Mutating an antibody Fv against an Escherichia coli LprI family protein

The target, an E. coli lysozyme inhibitor LprI family protein: RMAFANADSDLSTVWSKLTPAKKKDLLPSQRQWIKTKDAMCGKVSMQGTDAEVKKMVDCQTQMTLSRIAFLRKQ

The starting Fv, numbered sequentially along each chain: VH: EVQLQESGPGLVKPSQSLSLTCTVTGYSITRRYDWNWLRQLPGNKLEWMGYISYDGKINYNPSLKRRISITRDTSKNQFFLQLNSVTTEDTATYYCARLDTLTDDRMDYWGQGTSVTVSS VL: DIQMTQTTSSLSASLGDRVTISCRASQDIDKFLNWYQQKPDGTVKLLIYYTSDLHSGVPSRFSGSGSGTDYSLTISNLDQDDIATYFCQQYDSGPFTFGGGTKLEIK

Backbone model:
Amino acid sequence: RMAFANADSDLSTVWSKLTPAKKKDLLPSQRQWIKTKDAMCGKVSMQGTDAEVKKMVDCQTQMTLSRIAFLRKQ
Amino acid sequence: EVQLQESGPGLVKPSQSLSLTCTVTGYSITRRYDWNWLRQLPGNKLEWMGYISYDGKINYNPSLKRRISITRDTSKNQFFLQLNSVTTEDTATYYCARLDTLTDDRMDYWGQGTSVTVSS
Amino acid sequence: DIQMTQTTSSLSASLGDRVTISCRASQDIDKFLNWYQQKPDGTVKLLIYYTSDLHSGVPSRFSGSGSGTDYSLTISNLDQDDIATYFCQQYDSGPFTFGGGTKLEIK
Repeated sequence: RMAFANADSDLSTVWSKLTPAKKKDLLPSQRQWIKTKDAMCGKVSMQGTDAEVKKMVDCQTQMTLSRIAFLRKQ
Repeated sequence: EVQLQESGPGLVKPSQSLSLTCTVTGYSITRRYDWNWLRQLPGNKLEWMGYISYDGKINYNPSLKRRISITRDTSKNQFFLQLNSVTTEDTATYYCARLDTLTDDRMDYWGQGTSVTVSS
Repeated sequence: DIQMTQTTSSLSASLGDRVTISCRASQDIDKFLNWYQQKPDGTVKLLIYYTSDLHSGVPSRFSGSGSGTDYSLTISNLDQDDIATYFCQQYDSGPFTFGGGTKLEIK
């Protein structure tokens, strides 16, 4: 839960530091990435058992960390 | 569960300063998003005034830049609007709103709005 | 600043009707356009972003379309809850700017 909040904040920071031209180039893939992440992991707002929510949070966190790494190379 | 609520005086005299508070519940204003002030002037004229980001950076509408100040108190999860040297043209309903910028910029949560009249 | 124009300030229709609200930008905004609903009590909700993407929880009878400078919001099967004023807003370049609103009334 804390790890996802940190990853989510870091993603926003990395994205915000991109130039306007880079943001425009990456916008379609950023939209698609969010849809793919939610489809694979489940939405952050989902309800379920503690185990189901933890699995979703772990998946969301790992996909977010991977996206951060990708964006930092741009 | 995210809620934003505006508060402050409904009546302000010309030449004084207008000060409003937005109280946010259900989400920390330092975690993510840009935290915005807007106003609706007579005739349904919505105007974006500016924001303070989760990391403390500020962006103001150039039309207001000389008169506007947006600040925050992170311990109370609040952000503030100060508009200086007001005139009757500043009479409006004022809103605070959360701006998501991760992909497409959009204001996904708004406060209820608070009416402010500038009058002698 | 990019000027957003909603030439129809008021629109009257019947329950179950289909209505279309127009919005025009003073320059090409590349589909970077949102629609908001303001209820009579003043509360505001996001309906649509990026011209046609529905915000979470918004009924599918709301739809958006357009490109370049010309955009529209379509509401199908009008319901009593749709009594509101609808605003378009561009985010292609700062500052964010809004249309003048279109007030929808039900006869």

All structures and binding effects here are model predictions, and experiments might show otherwise.

Against the starting design, Y to Q at position 54, T to W at 101 and D to E at 104 in the heavy chain, with light-chain Y to W at 50, were predicted to give a poorer binder. Neither design could be placed reliably on the target, so no contacts explained the difference.

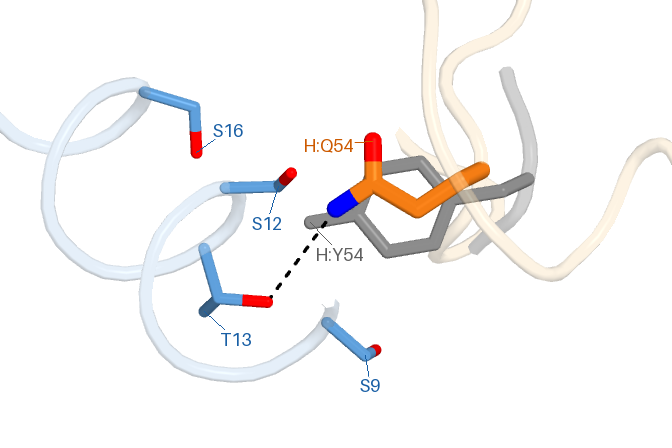
Heavy-chain Y to Q at 54 near target S9, S12, T13 and S16, with the old side chain gray, the new orange and the target blue. Only one of the repeated predictions is pictured each time, with dashes for its possible hydrogen bonds; some don't hold up in repeat predictions, and the text doesn't count them.

The model indicated that heavy-chain Y to F at position 54 strengthened the interface. A well-defined complex emerged, with this CDR-H2 ring against target S12. Only a hydroxyl had gone, suggesting that it was crowded or costly to bury against the helix. This mutant became the baseline.

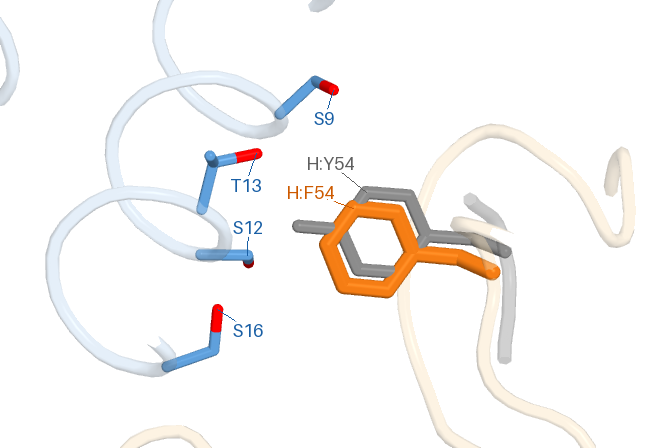
Heavy-chain Y to F at 54 beside target S9, S12, T13 and S16.

With heavy-chain R to E at position 31, F to A at 54 and D to N at 104, plus light-chain D to I at 92, predicted affinity fell sharply. The binding mode became uncertain. In the baseline, heavy-chain R31 had formed a salt bridge with target D8, and heavy-chain D104 another with target R31. Reversing one charge, neutralizing the other and removing the ring could each have hurt.

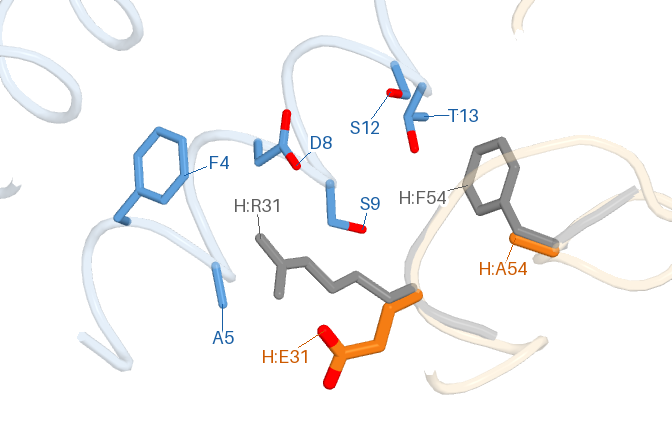
Heavy-chain R to E at 31 and F to A at 54, overlaid on the baseline, near target A5, D8, S9 and S12.

Heavy-chain R to I at position 32 and T to D at 101, with light-chain Y to W at 50, seemed to diminish modelled affinity greatly. No dependable complex remained. Heavy-chain R32 in CDR-H1 had paired with target D8 and touched S12; isoleucine cannot supply that charge, though its share of the loss was not isolated.

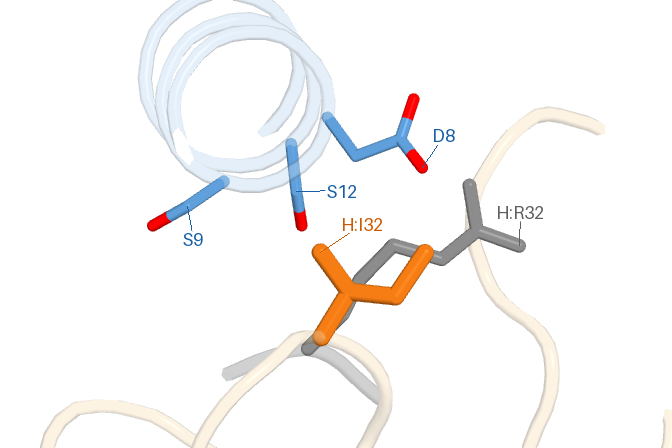
Heavy-chain R to I at 32 beside target D8, S9 and S12.

Predicted engagement by the mutant carrying heavy-chain R to T at position 32, F to I at 54, T to I at 103 and D to E at 104 waned steeply. Its placement was unresolved. Heavy-chain T103 in CDR-H3 had nestled among target Q30, R31 and I34, where a larger residue might not fit, but the arginine facing target D8 and the ring on S12 were also gone.

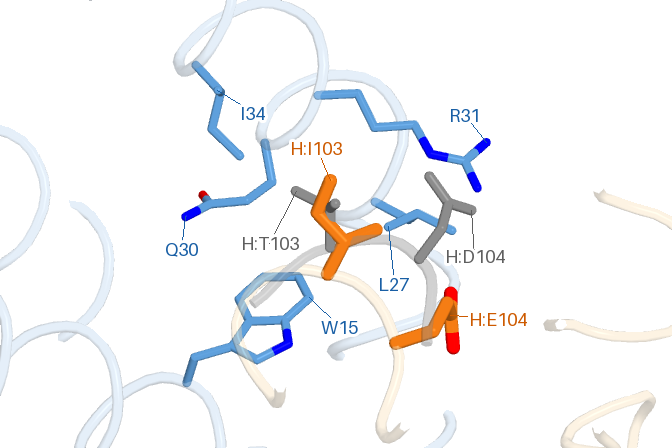
Heavy-chain T to I at 103 and D to E at 104 near target Q30, R31 and I34.

Compared with the baseline, heavy-chain Y to D at position 27 and T to L at 101, with light-chain Y to R at 50 and D to E at 92, were predicted to make a much poorer binder. The model settled on no arrangement. Heavy-chain Y27 had grazed target D8 and light-chain Y50 had rested against target R31, so both replacements risked repulsion between like charges.

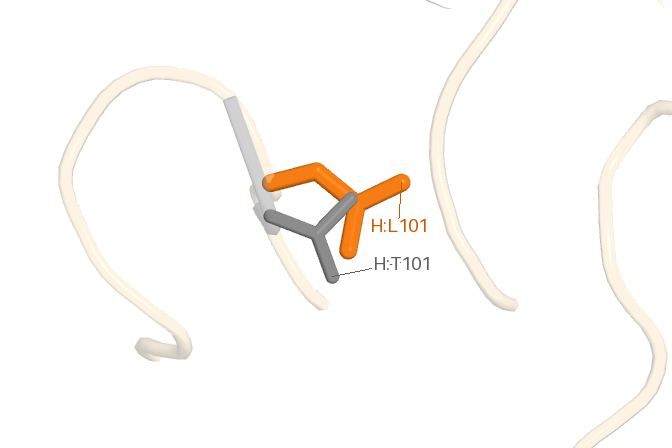
Heavy-chain T to L at 101, overlaid on the baseline, with no target residue close enough to draw.

In the model, light-chain Y to Q at position 50 weakened the interface severely. This CDR-L2 mutation alone left the complex undefined. A flat ring probably gives the side chain of target R31 a surface to lie against, which flexible, polar glutamine cannot offer.

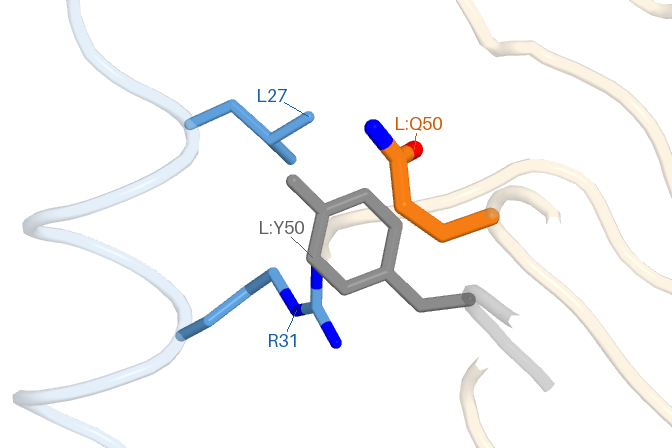
Light-chain Y to Q at 50 beside target L27 and R31.

When the heavy chain took Y to W at position 27, R to Y at 31 and R to W at 32, and the light chain Y to Q at 50, computed affinity dropped steeply. Docking was again ambiguous. Both arginines paired with target D8 had gone, but the glutamine had been damaging by itself, so the new aromatics could not be judged.

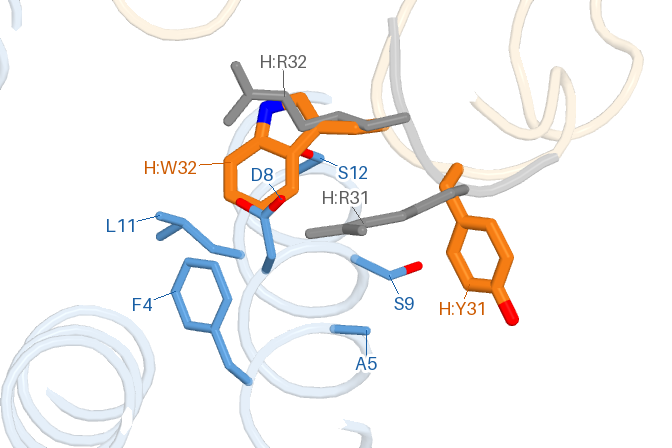
Heavy-chain R to Y at 31 and R to W at 32, overlaid on the baseline, near target A5, D8, S9 and S12.

Heavy-chain R to I at position 31 and L to Q at 102, with light-chain Y to F at 50, appeared to enhance predicted affinity greatly. Heavy-chain L102 had lain against target L11, W15 and I34. Glutamine kept the L11 contact and a backbone hydrogen bond to Q30, left W15 and I34, and gained hydrogen bonds to S12 and to the side chain and backbone of D8. Heavy-chain I31 gave up the salt bridge to target D8 but still touched A5 and bonded to S9 through its backbone, while light-chain F50 stayed against target R31.

Elsewhere, heavy-chain R32 lost contact with target S12, heavy-chain T103 with target R31, and light-chain D30 its salt bridge to target K24. The glutamine's hydrogen bonds may have outweighed these losses, although no mutation was tested alone. All three were carried into the new baseline.

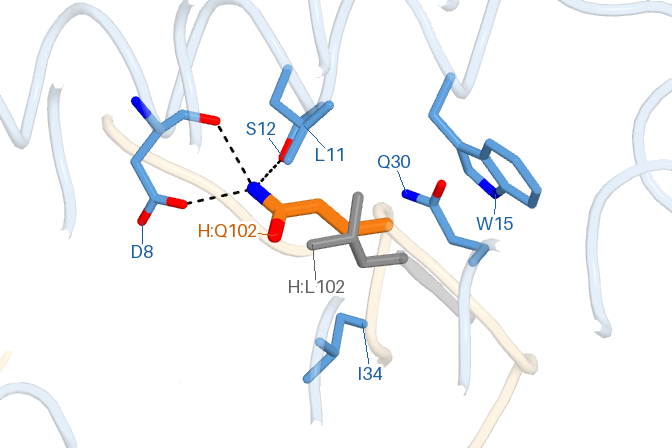
Heavy-chain L to Q at 102 among target D8, L11, S12, W15, Q30 and I34.

Modelled engagement by the mutant with heavy-chain I to N at position 31 and light-chain F to Q at 50 and D to Y at 92 declined sharply. No clear binding mode survived. The ring against target R31 had again become glutamine, and tyrosine could not replace the salt bridge that light-chain D92 in CDR-L3 now made with target K24.

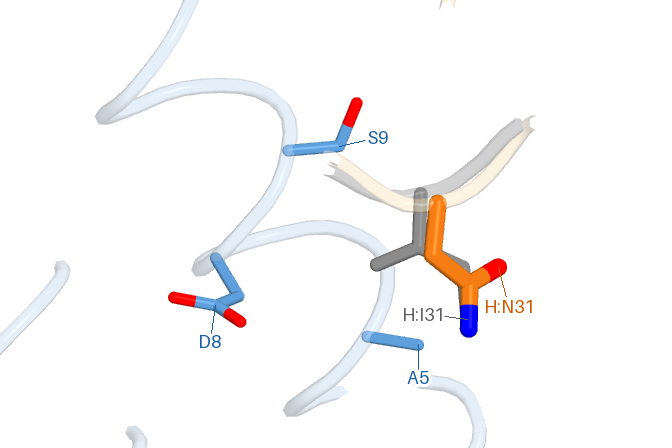
Heavy-chain I to N at 31, overlaid on the baseline, near target A5, D8 and S9.

Relative to the baseline, heavy-chain D to G at position 104 was predicted to leave a far poorer binder. The Fv could no longer be positioned with confidence. The aspartate had both lain against target R31 and paired with its charge; glycine does neither and may also have loosened CDR-H3.

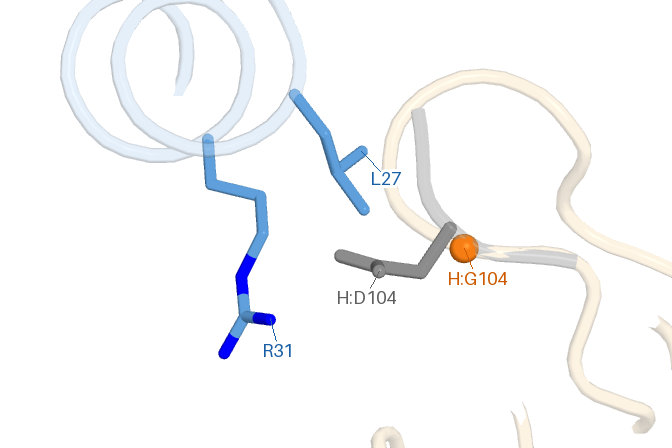
Heavy-chain D to G at 104 beside target L27 and R31.

According to the model, heavy-chain L to V at position 99 and D to E at 100, with light-chain D to E at 53 and G to S at 94, strengthened the interface. Light-chain D53 had only brushed target R31 and K35, whereas glutamate, one carbon longer, formed a salt bridge with K35. That was the likeliest reason, since the other three positions made no persistent target contact before or after, though indirect effects remained possible. All four entered the baseline.

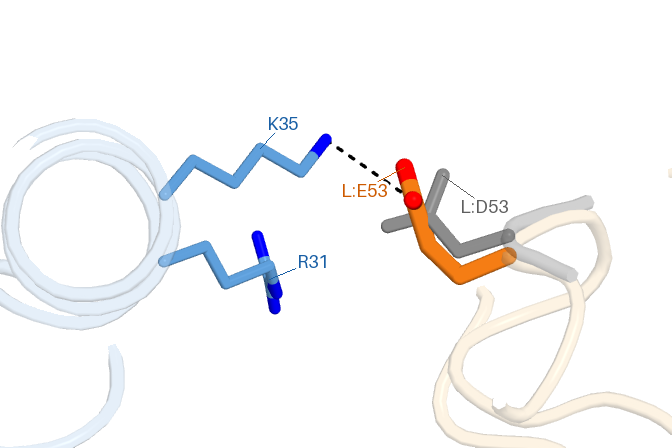
Light-chain D to E at 53 beside target R31 and K35.

With heavy-chain Y to F at position 27 and R to K at 32, plus light-chain F to L at 50 and S to G at 56, expected affinity fell a long way. Heavy-chain K32 still paired with target D8 but missed S12, which arginine had been touching again. Light-chain L50 still met target R31, though without a ring. Heavy-chain position 27 and light-chain position 56 lost glancing contacts with target D8 and K43, respectively. These modest changes did not fully explain so large a drop.

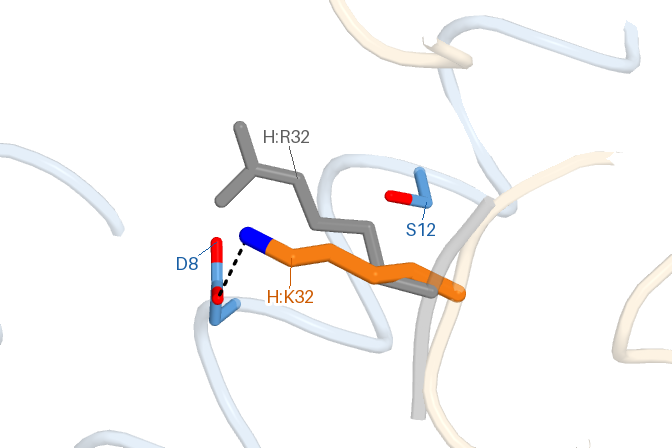
Heavy-chain R to K at 32 beside target D8 and S12.

Heavy-chain F to Y at position 54, T to V at 101 and D to E at 104, with light-chain D to Y at 30, seemed to reduce predicted affinity drastically. The complex lost definition. The unfavorable hydroxyl had returned where heavy-chain F54 lay against target S12 and T13, and valine lacked the hydroxyl that probably let heavy-chain T101 hydrogen-bond to target S12.

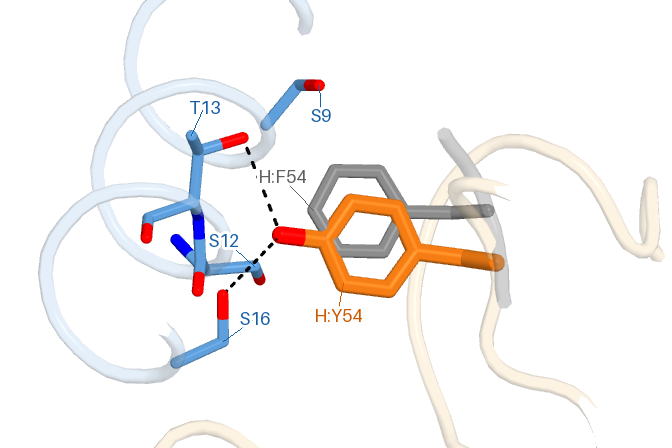
Heavy-chain F to Y at 54 beside target S9, S12, T13 and S16.

Computed engagement by the mutant bearing heavy-chain I to S at position 31, Q to D at 102 and D to E at 104 waned markedly. No trustworthy placement emerged. Unlike glutamine, aspartate at 102 cannot donate side-chain hydrogen bonds and would likely repel target D8. Glutamate at 104 kept the charge but, never appearing alone, could not be assessed separately.

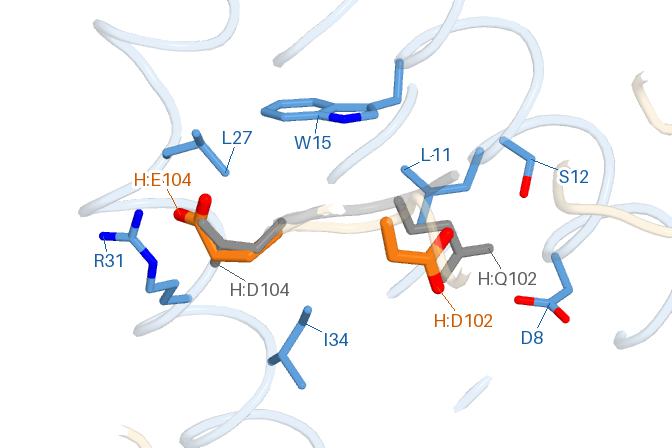
Heavy-chain Q to D at 102 and D to E at 104, overlaid on the baseline, near target D8, L11, S12 and R31.

Against the baseline, heavy-chain D to Q at position 104 was predicted to yield a much poorer binder. The model could not resolve how it bound. Glutamine is polar but cannot form a salt bridge with target R31, so this result, like that for glycine, suggested that the charge mattered.

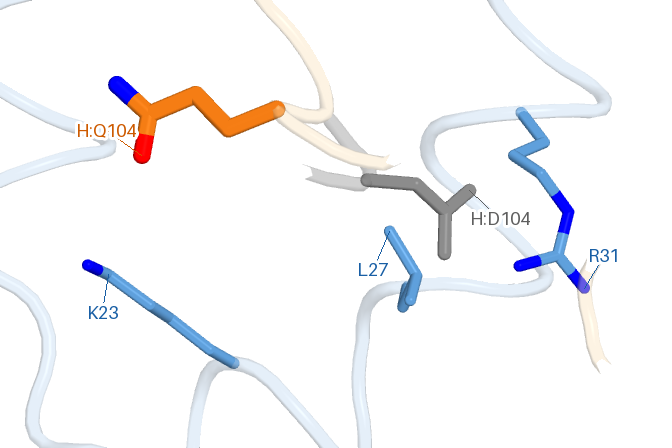
Heavy-chain D to Q at 104 beside target K23, L27 and R31.

The best design, predicted to bind far better than the start and with a well-defined interface, combined heavy-chain I31, F54, V99, E100 and Q102 with light-chain F50, E53 and S94.

Its sequence: VH: EVQLQESGPGLVKPSQSLSLTCTVTGYSITIRYDWNWLRQLPGNKLEWMGYISFDGKINYNPSLKRRISITRDTSKNQFFLQLNSVTTEDTATYYCARVETQTDDRMDYWGQGTSVTVSS VL: DIQMTQTTSSLSASLGDRVTISCRASQDIDKFLNWYQQKPDGTVKLLIYFTSELHSGVPSRFSGSGSGTDYSLTISNLDQDDIATYFCQQYDSSPFTFGGGTKLEIK

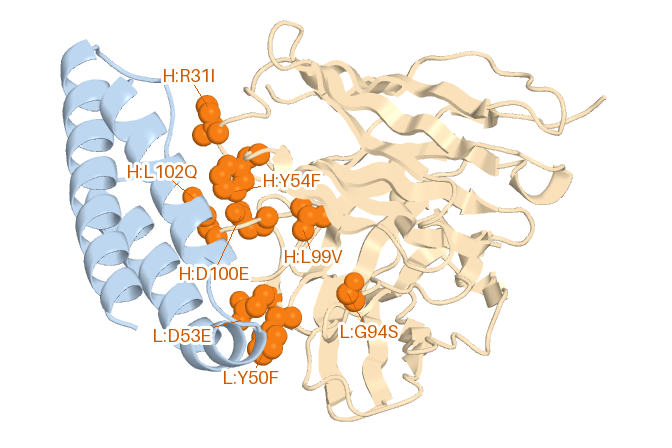
The whole final complex, target pale blue and binder pale orange, with side chains that differ from the start as orange spheres.

The predictions favored a binder that met two helical patches on the target. Around D8, S9, L11, S12 and T13, they favored heavy-chain arginine at 32 for the salt bridge, phenylalanine at 54, and hydrogen-bonding threonine and glutamine at 101 and 102, while I31 held target S9 through its backbone. Along K24, L27, R31, I34 and K35, they favored acids and rings: heavy-chain D104 and light-chain F50 at the arginine, and light-chain D92 and E53 at the lysines, with light-chain F32 against target K24 and L27 and heavy-chain T103 against I34.

The clearest things to avoid were tyrosine at heavy-chain 54, loss of the acid at heavy-chain 104, and glutamine for the ring at light-chain 50. Acids facing target D8 and replacements for heavy-chain R32 also fared poorly in the predictions, but only in combination with other mutations.